The target was bacterial glutaconate CoA-transferase.

Target sequence: MSASVDFRSVRWELEATDRRMLDKRMSATQAMELVHDGDHVAIGGTLYSRTPMALVFALLKTRRRHLTISRPLTCYEAELFYAAGMADRVITSWIGIGLKWGLPQIMRHYVETGQAVYEEWSHLGIGLRYKAGAMGVPFLPALTMLGSDIARTVELREVDCPYTGQRLAALPALNPDVALIHAHRSDIYGNVQVDGYRHMDVDMARAARRVIVSVEQIVSSDEIRALPTTTILPHFAVDAIVEAPFGAYPSECYGLYHADLRHFDEYVNLVKAKGPDGAREYIAEHVDQHDDFAGFLASLPPGTLDDLVAAAKRLAP

Starting minibinder sequence: SELKEALRDVLRRMVKAGDNASPELVERAVDLVREANRLPPGEYDDEMDFLVQEVALMVAANE

All structures and effects described here were predicted by computation, and none was measured.

Step 1 put leucine in place of both Val30 and Asn37 in the binder's second helix, and predicted affinity decreased sharply. Val30 had rested against target Leu315, while Asn37 had contacted target Tyr254 and Pro317 and hydrogen-bonded to the Leu315 backbone. A leucine side chain cannot form that bond, but the variant could not be placed reliably on the target, and neither substitution could be blamed separately.

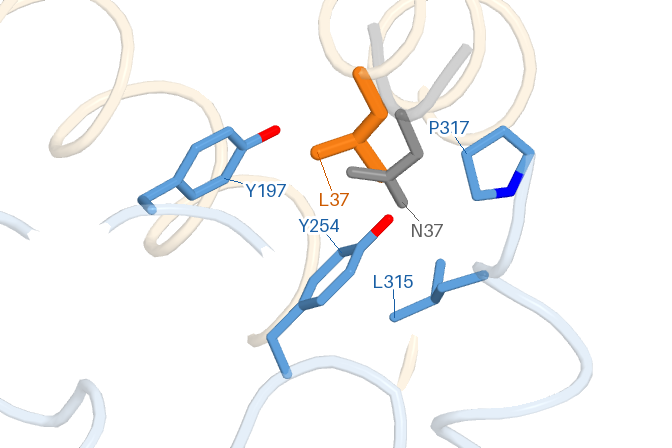
Leucine in place of binder Asn37 near target Tyr254, Leu315 and Pro317, with the old side chain gray, the new one orange and target residues blue. These views use one predicted model apiece and draw its polar contacts as dashes; the text goes by what most predictions agree on, which may be fewer bonds.

In step 2, tryptophan in place of Glu63, at the binder's C terminus, made predicted binding much weaker. The glutamate had formed a salt bridge with target Arg314. No dependable bound arrangement emerged for the variant, so the cause could have been the lost charge, the bulky ring or both.

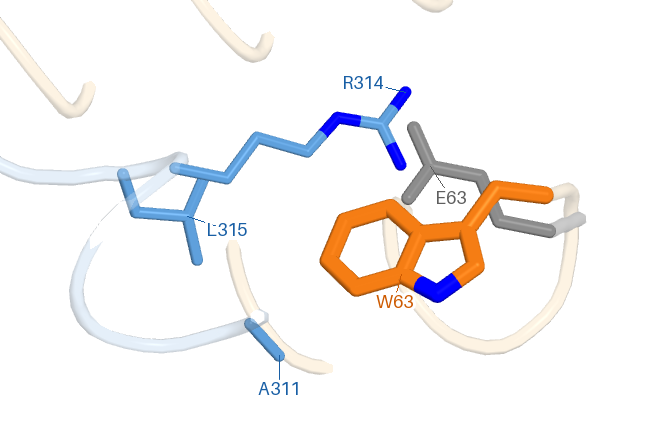
Tryptophan in place of binder Glu63, with target Ala311, Arg314 and Leu315.

Step 3 combined asparagine in place of Arg34 with arginine in place of Phe50, a pair expected to hurt binding severely. Binder Arg34 had touched target Leu315 and hydrogen-bonded to the Arg314 backbone. Phe50, in the binder's third helix, had lain against target Leu47. Shortening one side chain and charging a hydrophobic contact could each have been costly, although the variant's position was too uncertain to tell.

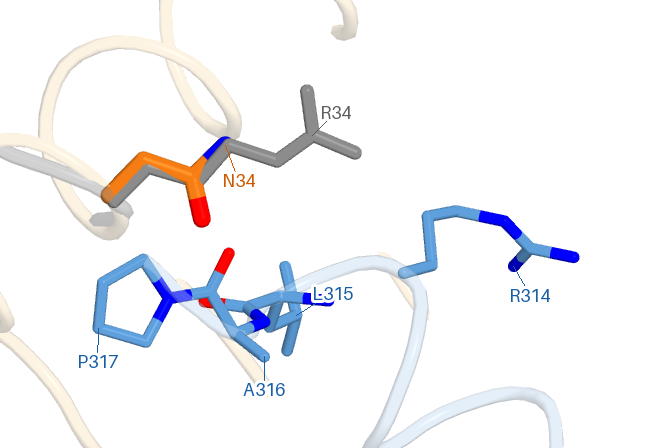
Asparagine in place of binder Arg34, overlaid on the earlier design's pose beside target Arg314, Leu315, Ala316 and Pro317.

With arginine in place of Asn37 in step 4, predicted affinity increased greatly, and the variant became the incumbent. Like asparagine, arginine contacted target Tyr254 and Pro317 and hydrogen-bonded to the Leu315 backbone. These unchanged partners did not explain the gain. Its longer reach and guanidinium group may simply have suited the site better.

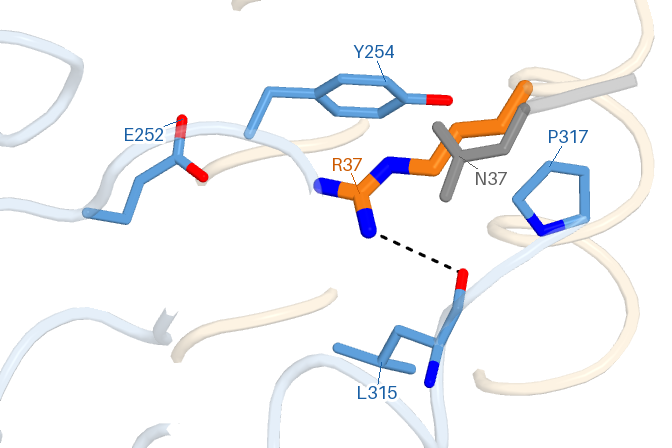
Arginine in place of binder Asn37, among target Glu252, Tyr254, Leu315 and Pro317.

Step 5 introduced tyrosine in place of Arg34 and lysine in place of Arg37, and predicted binding was far weaker than the incumbent's. Position 34 still touched target Leu315, but its hydrogen bond moved from the backbone of target Ala316 to that of Arg314. Lysine kept the charge and all the partners of Arg37. Such similar contacts left the loss largely unexplained, though a guanidinium group may have mattered at either position.

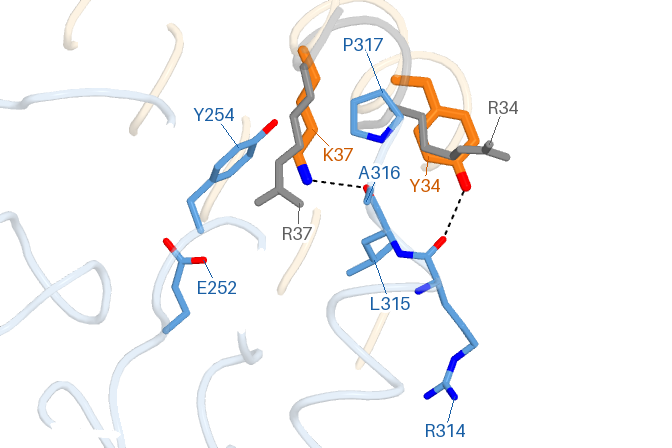
Tyrosine in place of binder Arg34 and lysine in place of Arg37, with target Tyr254 and Arg314 through Pro317.

Tryptophan in place of Arg37 and asparagine in place of Asp45, in step 6, caused a large decrease in predicted affinity. The modelled complex was unreliable. Asp45, in a binder loop, had only grazed target Tyr197, so disruption of the Arg37 contacts with target Tyr254, Leu315 and Pro317 seemed the likelier cause, though it was not isolated.

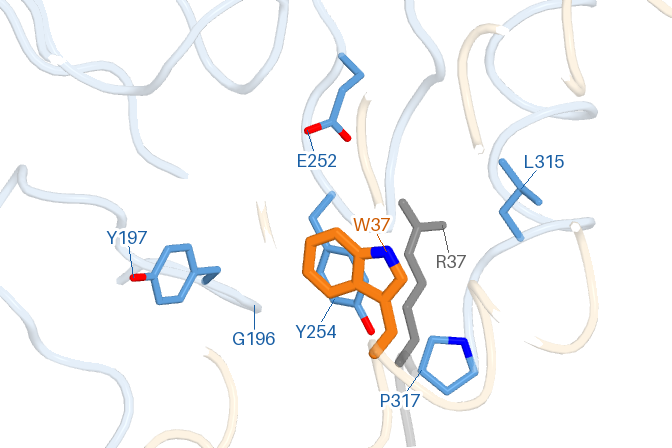
Tryptophan in place of binder Arg37, near target Tyr197, Glu252, Tyr254, Leu315 and Pro317.

Step 7 put histidine in place of Val33 and glutamate in place of Leu57, and predicted binding weakened greatly. Val33 had met target Leu315, and Leu57, in the third helix, had nestled among target Tyr48, Trp101 and Leu261. Both substitutions brought polar groups to hydrophobic surfaces, where shedding water was probably unfavorable. No trustworthy placement was obtained to confirm this.

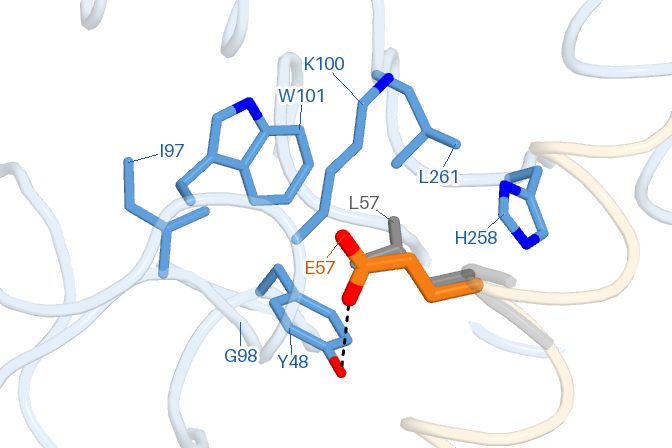
Glutamate in place of binder Leu57, with target Tyr48, Trp101 and Leu261.

In step 8, leucine in place of Phe50 and proline in place of Glu54 decreased predicted affinity. Position 50 exchanged target Leu47 for Leu73. Glu54 had hydrogen-bonded to target Tyr48 and the Leu99 backbone, whereas proline kept only a nonpolar contact with Leu99. Proline may also have distorted the helix, consistent with the loss of the bond between the binder's Gln53 backbone and target Tyr48. Binder Val30 gained contact with target Arg314, and binder Arg37 a salt bridge with target Glu252, but these did not compensate.

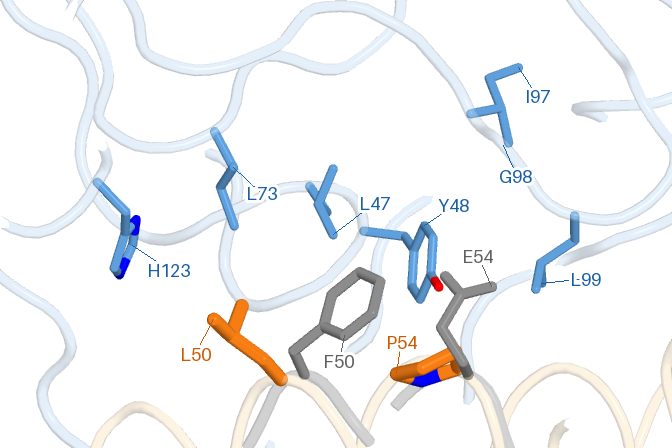
Leucine in place of binder Phe50 and proline in place of Glu54, with target Leu47, Tyr48, Leu73 and Leu99.

Step 9 paired arginine in place of Ala60 with alanine in place of Glu63; predicted binding was stronger, and both were carried forward. Ala60 had scarcely reached target His258 and Leu261, whereas the longer arginine lay against His258. Glu63 had only a marginal contact with target Arg314 in the incumbent, so alanine, which made no lasting contact, probably sacrificed little. Elsewhere, binder Val30 reached target Arg314, binder Arg37 formed a salt bridge with target Glu252, and binder Gln53 bonded to the target's Thr46 backbone. Neither substitution was tested alone.

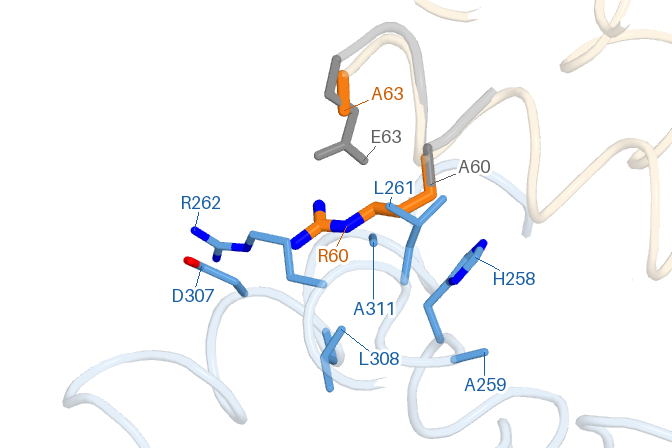
Arginine in place of binder Ala60 and alanine in place of Glu63, near target His258, Leu261 and Ala311.

Glutamate in place of Asp46 and asparagine in place of Glu54 left predicted affinity essentially unchanged in step 10, and the incumbent was retained. Glu46 kept the contact with target His123 and the bond from its own backbone to target Tyr197, but lost the side-chain bond and packing there. Asn54 still bonded to target Tyr48 and touched Leu99, while losing the Gly98 contact and the bond to the Leu99 backbone. Both acidic groups thus appeared dispensable, at least in this combination.

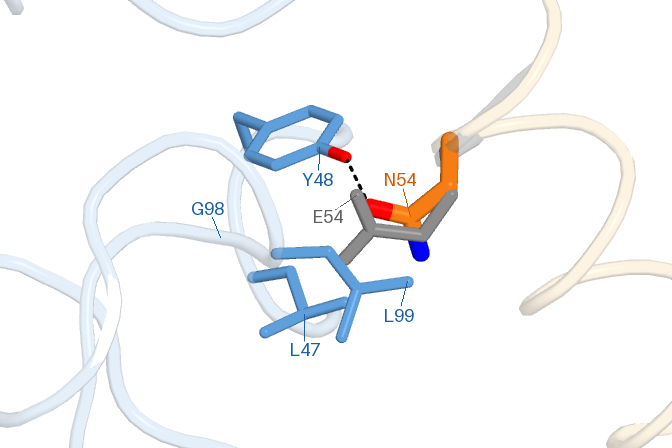
Asparagine in place of binder Glu54, beside target Tyr48, Gly98 and Leu99.

Step 11, with arginine in place of Gln53 and glutamine in place of Arg60, was expected to hurt binding. Gln53 had hydrogen-bonded to the backbones of target Thr46, Tyr48 and Ser49 and to the Thr46 side chain. Arginine engaged only Tyr48, perhaps being too long for a loop that suited an amide able to both donate and accept hydrogen bonds. Binder Leu11 and Phe50 also lost their respective contacts with target Leu99 and Leu47. Gln60 kept target His258 and added Leu261, which made position 53 the more plausible source of the loss.

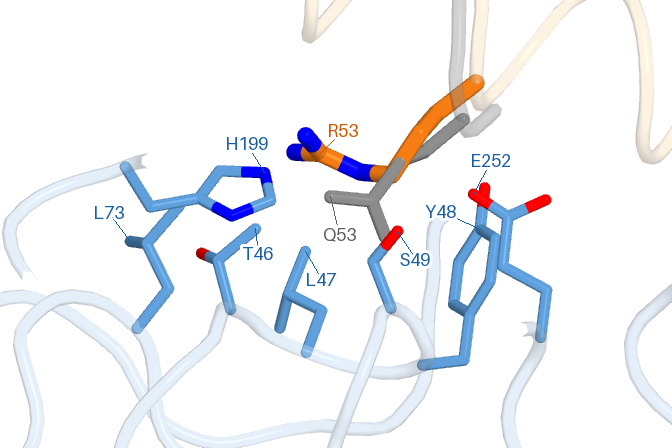
Arginine in place of binder Gln53, with target Thr46, Leu47, Tyr48 and Ser49.

In step 12, isoleucine in place of Leu57 and phenylalanine in place of Met58 increased predicted affinity, giving a new incumbent. Ile57 retained target Tyr48, Trp101 and Leu261 and added Lys100. Phe58 covered target Leu99 as well as Lys100, which methionine had already touched. Binder Val15 gained contact with target Leu99, binder Asp19 formed a salt bridge with target Lys100, and binder Arg60 reached target Leu261, although the bridge from Arg37 to target Glu252 disappeared. Together, the substitutions probably enclosed the target's Leu99 to Trp101 loop more fully.

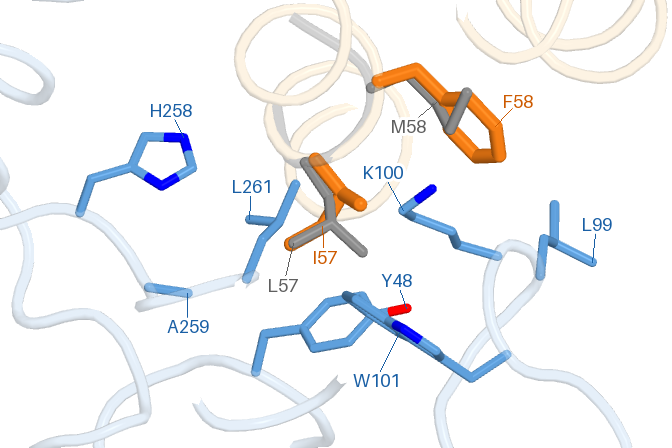
Isoleucine in place of binder Leu57 and phenylalanine in place of Met58, with target Tyr48, Leu99, Lys100, Trp101 and Leu261.

Valine in place of Phe50, in step 13, made no appreciable difference to predicted binding and was not adopted. The aromatic ring had rested on target Leu47, whereas valine merely brushed target Leu73 and His123. This suggested that the ring's contact contributed little.

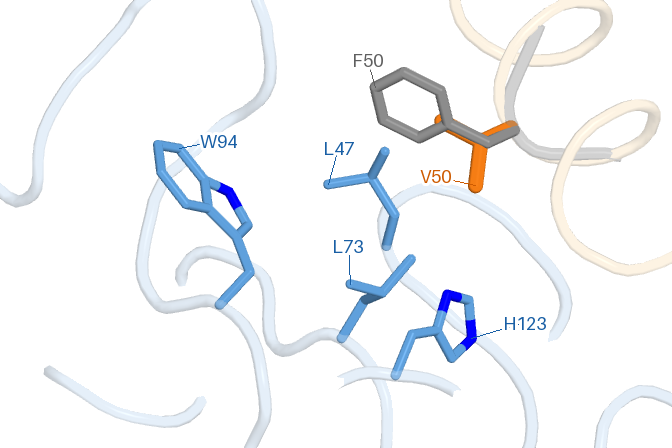
Valine in place of binder Phe50, near target Leu47, Leu73 and His123.

Step 14 put glutamine in place of Asp46 and serine in place of Asp49, and predicted affinity decreased. Gln46 exchanged a side-chain hydrogen bond with target Tyr197 for one with His123. Ser49 still touched target Tyr197 but, perhaps because it was shorter, lost the bond to His199. Binder Gln53 also lost its bonds to the backbones of target Thr46, Tyr48 and Ser49. Since position 46 had tolerated glutamate, the loss of Asp49 may have mattered more, though removing the charge at 46 could also have contributed.

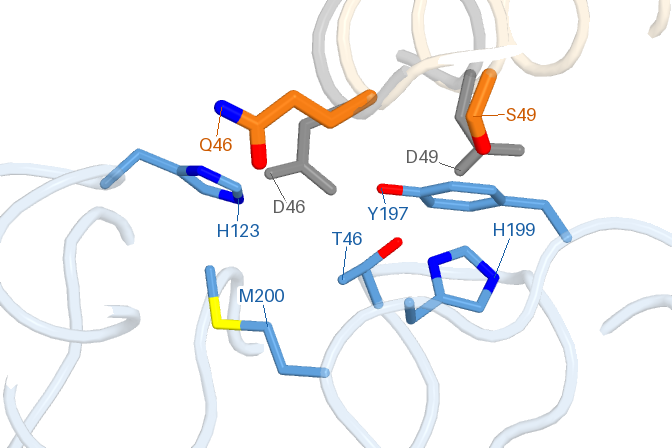
Glutamine in place of binder Asp46 and serine in place of Asp49, with target Thr46, His123, Tyr197 and His199.

The best design overall came from step 12, and its predicted binding was far stronger than that of the starting design. It carried arginine in place of Asn37, isoleucine in place of Leu57, phenylalanine in place of Met58, arginine in place of Ala60 and alanine in place of Glu63. Its interface was modelled with confidence.

Final sequence: SELKEALRDVLRRMVKAGDNASPELVERAVDLVREARRLPPGEYDDEMDFLVQEVAIFVRANA

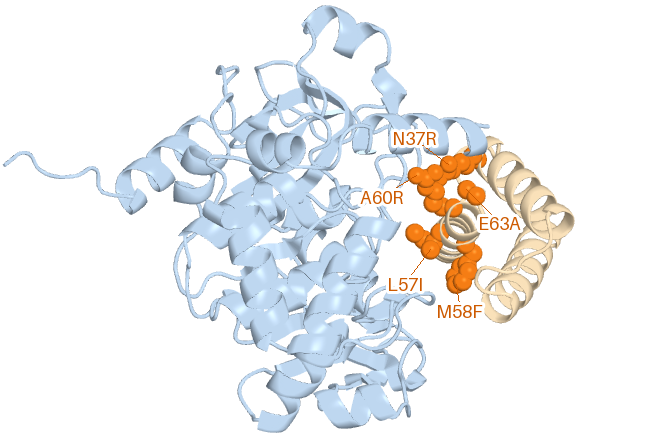
The whole final complex, with the target pale blue, the binder pale orange and side chains that differ from the start as orange spheres.

Taken together, the predictions favored a binder whose second helix held the target's C terminus. There, binder Val30 and Val33 supplied small hydrophobic contacts with target Leu315, while binder Arg34 and Arg37 hydrogen-bonded to the target backbone. Arginine at position 37, against target Tyr254 and Pro317, was the only substitution predicted to help on its own.

On the third helix, the favored design had glutamine at 53 for the target's Thr46 to Ser49 loop, aspartate at 49 for target His199, and polar residues at 46 and 54 facing target Tyr197 and Tyr48. It placed hydrophobic side chains at 57 and 58 around target Leu99 to Trp101, and arginine at 60 against target His258, accompanied by alanine at 63. Position 50 accepted either phenylalanine or valine. Mostly on the evidence of paired substitutions, the predictions argued against replacing binder Arg34, Arg37, Asp49 or Gln53, and against polar groups at 33 and 57, arginine at 50, proline within the third helix and tryptophan at 63.